A tryptophan near the N-terminus offers a broad aromatic surface in a site otherwise rich in charged side chains and methionines, many of them along one helix. The target is chloroplastic sirohydrochlorin ferrochelatase from flowering plants (Mesangiospermae), possibly just one domain of it, and the binder is a nanobody. All structures and outcomes here are computed, and nothing has been measured.

Target sequence: MNSVPKPALGSETSWREDFAVGDKDAVVIVDHGSRRQESNLMLNDFVEMFRAKTSYSIVEAAHMELAEPTIKDAFGKCVQQGVSRVIVSPYFLSPGRHWKQDIPALAAEASKEHSNIPYIVTAPLGLHELMVDIMNDRIKYCLRHVAGDVDECTVCAGTGKCRLYS

Starting nanobody: QVQLVESGGGMVQPGGSLRLSCAASGFTVSEYFMSWVRRAPGKGPEWVSSIARIWGLTLYADSVKGRFTISRDNAKNTLYLQMNSLKPEDTALYYCAKVSYSGSGRTADWGQGTQVTVSS

That tryptophan, W15, lies against the nanobody's framework residues V37, Y95 and W110. CDR2 covers the target's L41, M42, D45 and M49, while CDR1 and CDR3 meet over its E48. Each step makes one mutation in the reference, the best design so far, beginning with this one.

The first step is R106Y in CDR3. The arginine lies against target E48 and R51, forms a salt bridge with E48, and makes backbone hydrogen bonds with E60 and K77. The variant ranks far lower and is dropped. The model cannot place it reliably, perhaps because tyrosine has no charge to pair with E48.

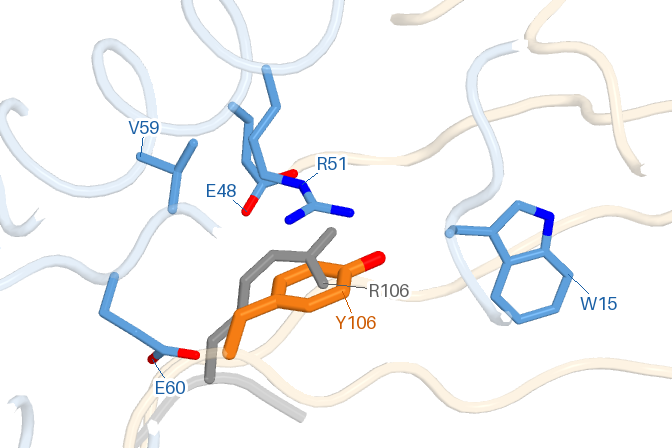
R106Y overlaid on the reference pose, with the old side chain gray, the new one orange, and target residues including W15, E48 and R51 blue. Throughout, dashed lines are the polar contacts of just the one model drawn; some don't hold up in repeat predictions, and the text doesn't count them.

R106I replaces the same salt-bridging arginine with a branched hydrocarbon. It underperforms badly in silico, again without a dependable pose, so R106 stays. Both results suggest that the charge pair matters, despite the like charge of target R51 nearby.

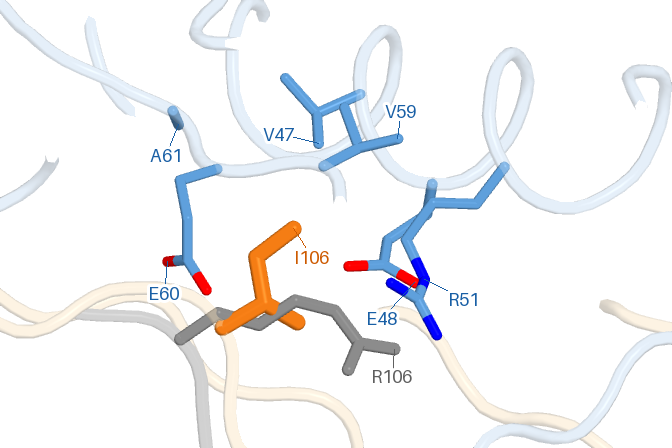
R106I overlaid on the reference pose, near target E48, R51 and E60.

G103V adds a side chain to a CDR3 glycine whose backbone hydrogen-bonds to target E68. The ranking hardly moves, and glycine is retained. In a shifted pose, valine rests against E68, possibly trading one modest contact for another.

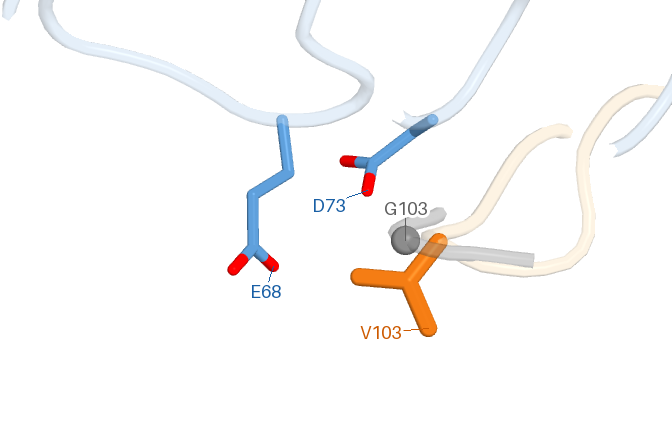
G103V with target E68 and D73.

V99, also in CDR3, sits against target E48, and V99T turns one of its methyl groups into a hydroxyl. This is predicted to weaken binding and is not kept. No trustworthy pose emerges, but since the shape is nearly preserved, the added polarity is the likely cost.

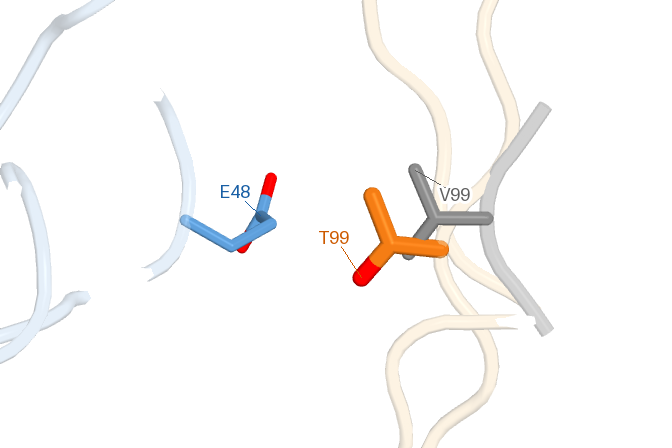
V99T beside target E48.

G103E puts an acid on the glycine that bonds to target E68. The variant ranks about level with the reference, which stands. The glutamate finds no stable partner. As the pose shifts, CDR3 loses contacts with target A61, E60 and K77, while framework Y60 and D62 engage target K53, which may compensate.

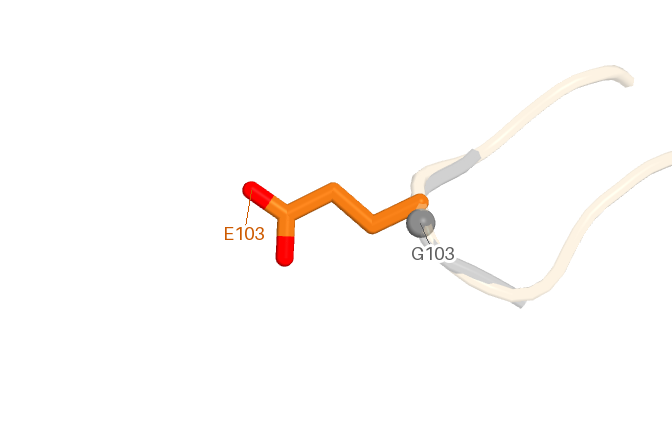
G103E with the earlier binder overlaid on the new pose and no target residue close enough to draw.

Next door, S104E replaces a serine that only grazes target K77. Predicted binding is essentially unchanged, and serine stays. The glutamate also just brushes the lysine, forming no salt bridge, although the shifted pose gives binder Y60 a backbone hydrogen bond to target K53.

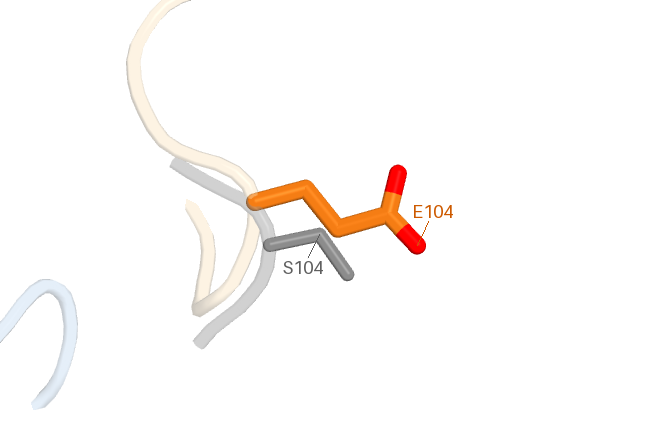
S104E, with no target residue near enough to show.

Y101S removes a CDR3 ring that lies on target N44 and A61 and hydrogen-bonds to E48. The modelled interaction gets stronger, and this becomes the reference. Serine keeps the N44 contact as the nanobody resettles. Binder F33 reaches target M49, I54 reaches L41, and the Y60 backbone bonds to K53, while G103 and R106 give up their backbone bonds. The smaller residue may let the rest of the binding face sit better on the helix.

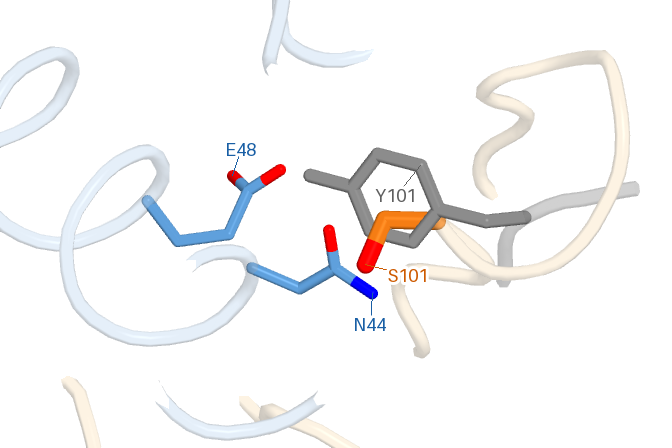
Y101S with target N44 and E48, the earlier binder overlaid on the new pose.

In CDR2, binder A52 touches target D45, and A52V enlarges it. The two designs rank about equally, so alanine remains. Valine additionally reaches target M49, and binder R53 gains a salt bridge with E38. However, F33 comes off D45, R53 loses its backbone bond to D45, and I54 leaves L41, so the changes appear to cancel.

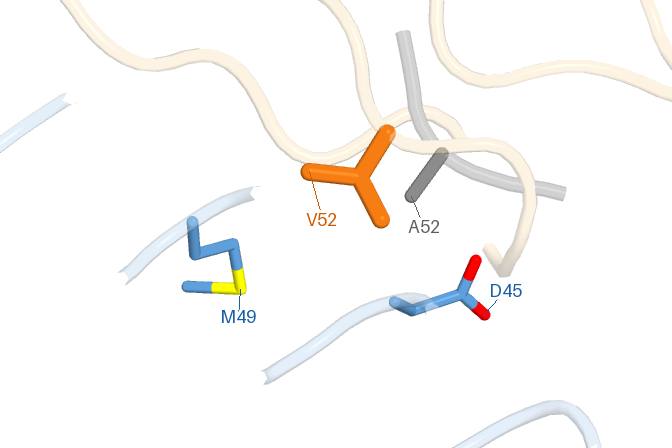
A52V with target D45 and M49.

Binder G103 now only skims target P69 and K77, and G103R gives it a long, positive side chain. By the model, binding is about as likely as before, and the mutation is set aside. Arginine forms salt bridges with target E68 and D73, and binder W110 gains contact with W15. Such surface charge pairs may barely repay the cost of shedding water and ordering a flexible side chain.

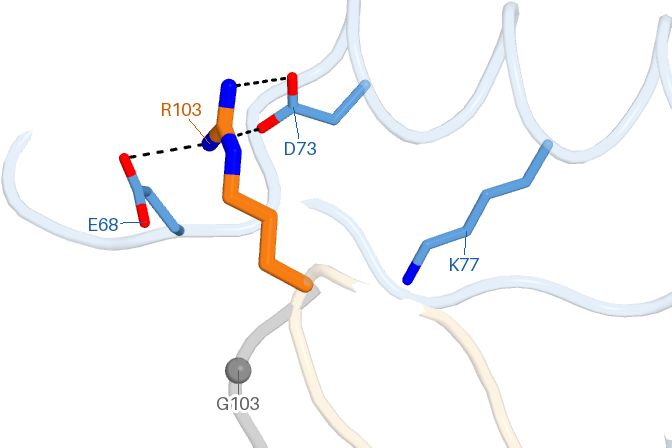
R103 from the G103R mutation, with target E68, D73 and K77.

A108V alters a CDR3 alanine that has no persistent contact with the target. It outperforms the reference in silico and is carried forward alongside Y101S. Valine has no steady partner either, though the pose adjusts and the G103 backbone bonds to target K77. The contacts do not clearly explain the gain, which might come from loop shape.

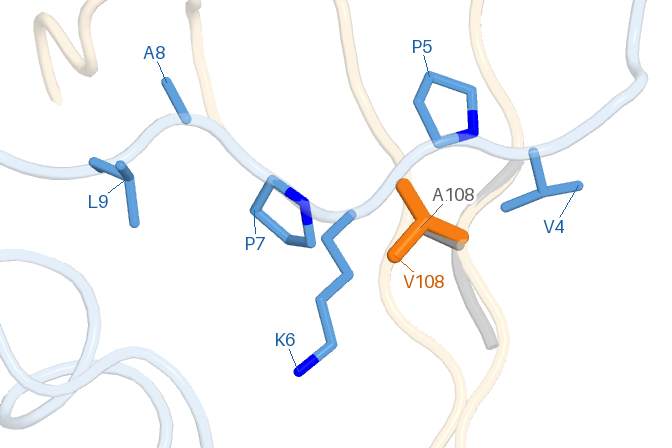
A108V with target residues V4 through L9.

F33 in CDR1 spans target D45, E48 and M49, and F33I exchanges its ring for a branched chain. The model finds this variant far less likely to bind, so F33 stays. No convincing pose remains, which suggests that the flat ring covers the helix in a way isoleucine cannot.

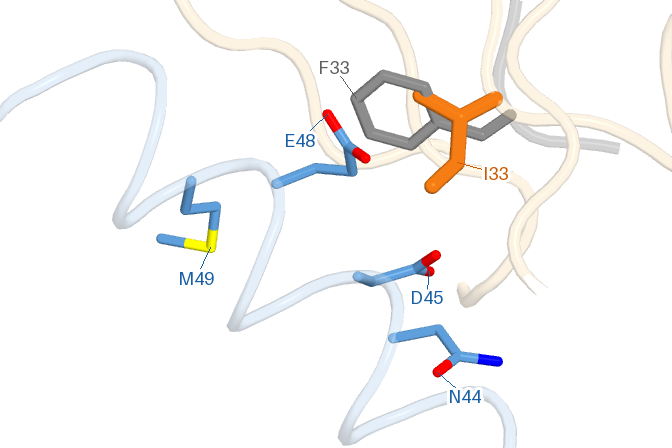
F33I with target N44, D45, E48 and M49.

G103S adds a small polar group to the glycine, now bonded through its backbone to target K77. The ranking holds steady, and the reference is unchanged. Serine preserves that bond, consistent with a contact that needs no particular side chain.

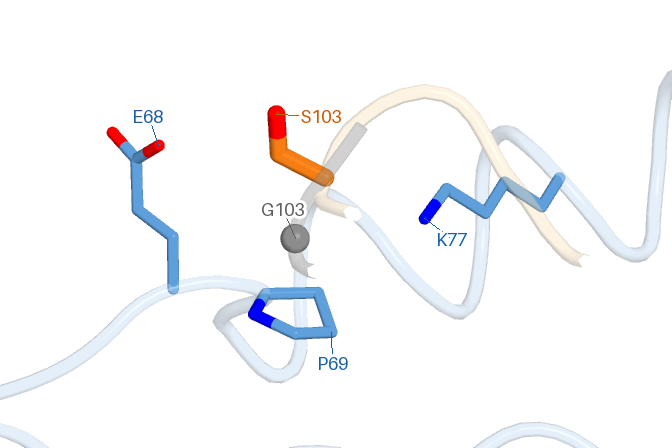
G103S with target E68, P69 and K77.

In the current reference, S101 makes only glancing contact with target N44 and E48. With S101L, the modelled interaction gets weaker, and serine is kept. Leucine settles against N44, but the pose moves and the bond from binder G103 to target K77 disappears. With tyrosine also ranking below serine, this position seems to prefer little bulk.

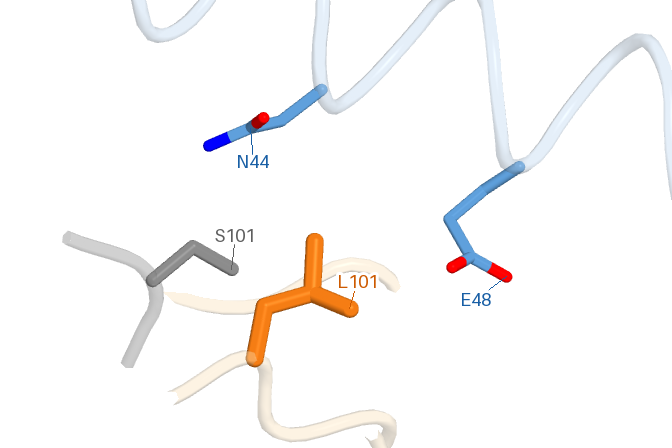
S101L with target N44 and E48.

W55 in CDR2 rests on target M42 and V155, and W55M substitutes a flexible chain for its rings. The variant ranks lower and is discarded. Methionine holds V155 but loses M42, and probably offers too little flat surface for this patch.

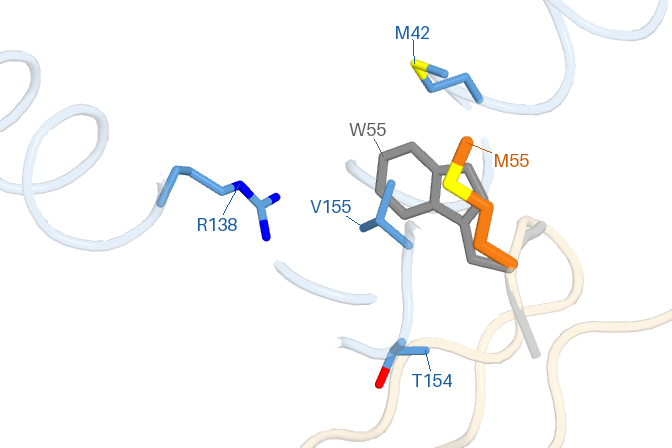
W55M with target M42, R138, T154 and V155.

W55Y puts a smaller ring in place of the same tryptophan on M42 and V155. It performs comparably in silico, leaving W55 in the reference. Tyrosine lies on target T154 and V155, while binder G103 loses its bond to K77. Tyrosine gives up M42 just as methionine does, so aromatic character seems to matter more than that one contact.

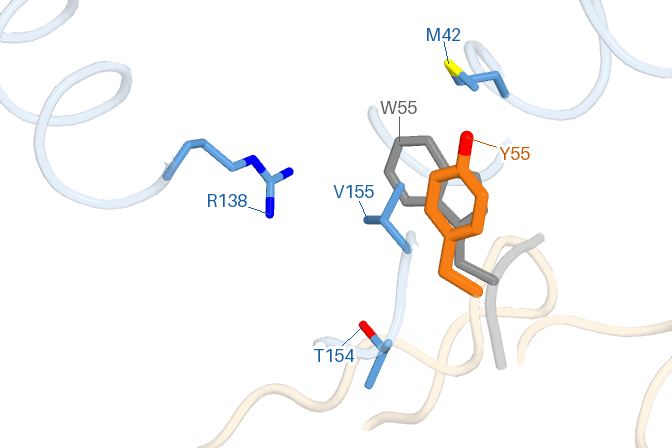
W55Y with target M42, R138, T154 and V155.

L59Y enlarges a CDR2 leucine that sits against target M49 and K53. It is predicted to weaken binding greatly and is dropped. Tyrosine keeps M49, but binder F33 and L57 both lose it, with L57 moving onto target T154. The salt bridge from binder D62 to K53 also breaks. The ring probably crowds its neighbours off the methionine they share.

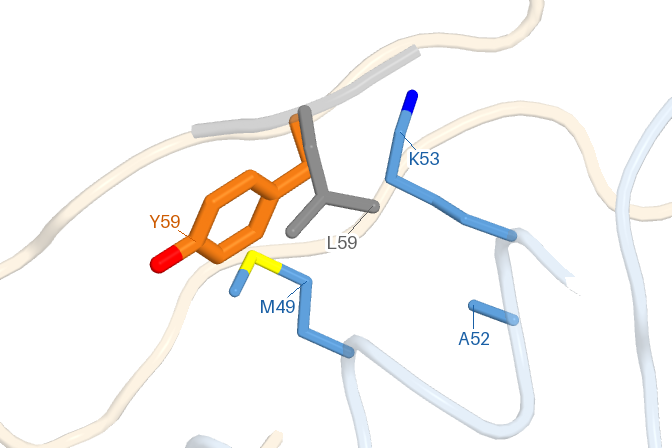
L59Y with target M49, A52 and K53.

L57 in CDR2 also touches target M49, and L57T makes it shorter and more polar. This variant ranks far higher and becomes the reference. Threonine still touches M49 in a shifted pose, so the contacts alone do not explain the gain. Less crowding around the methionine is one possibility.

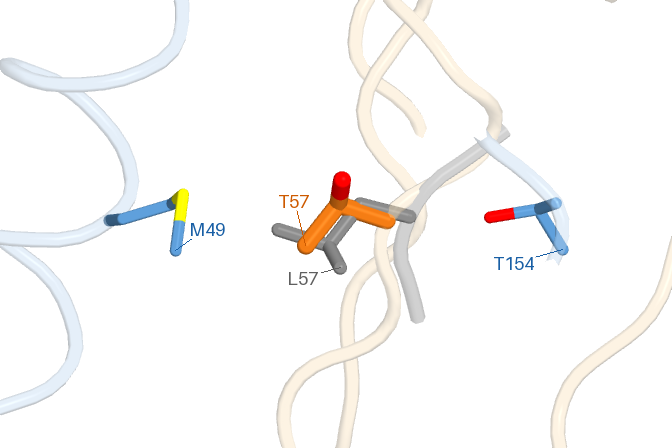
L57T with target M49 and T154.

The best design overall carries Y101S, A108V and L57T, and ranks far above the start.

Its sequence: QVQLVESGGGMVQPGGSLRLSCAASGFTVSEYFMSWVRRAPGKGPEWVSSIARIWGTTLYADSVKGRFTISRDNAKNTLYLQMNSLKPEDTALYYCAKVSSSGSGRTVDWGQGTQVTVSS

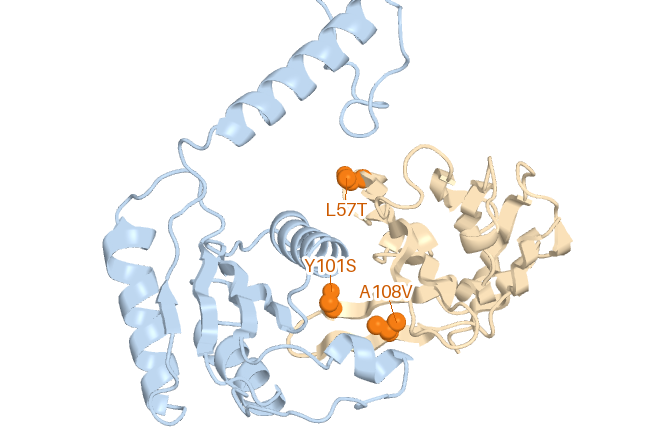
The whole final complex, with the target pale blue, the binder pale orange, and the side chains of T57, S101 and V108 as orange spheres.

The predictions favor a binder that fits closely along the target helix from L41 to K53. At its centre, they prefer an aromatic F33 across target D45, E48 and M49, a nonpolar V99 against E48, and a positive R106 paired with that same acid. Around target M49 they favor leucine at binder position 59 and threonine at 57, while position 55 suits an aromatic ring against target V155. In CDR3, a small serine at 101 and valine at 108 are preferred.

The modelled interface also includes salt bridges from binder R53 to target D45 and from binder D62 to target K53. Framework V37, R39, P45, Y95 and W110 surround target W15, although none of these binder positions is tested by mutation.

The predictions argue against bulk at 101, tyrosine at 59, a hydroxyl at 99, and removing the rings at 33 and 55 or the charge at 106. Positions 103 and 104 tolerate every substitution tried, but even new salt bridges from 103 bring no predicted gain.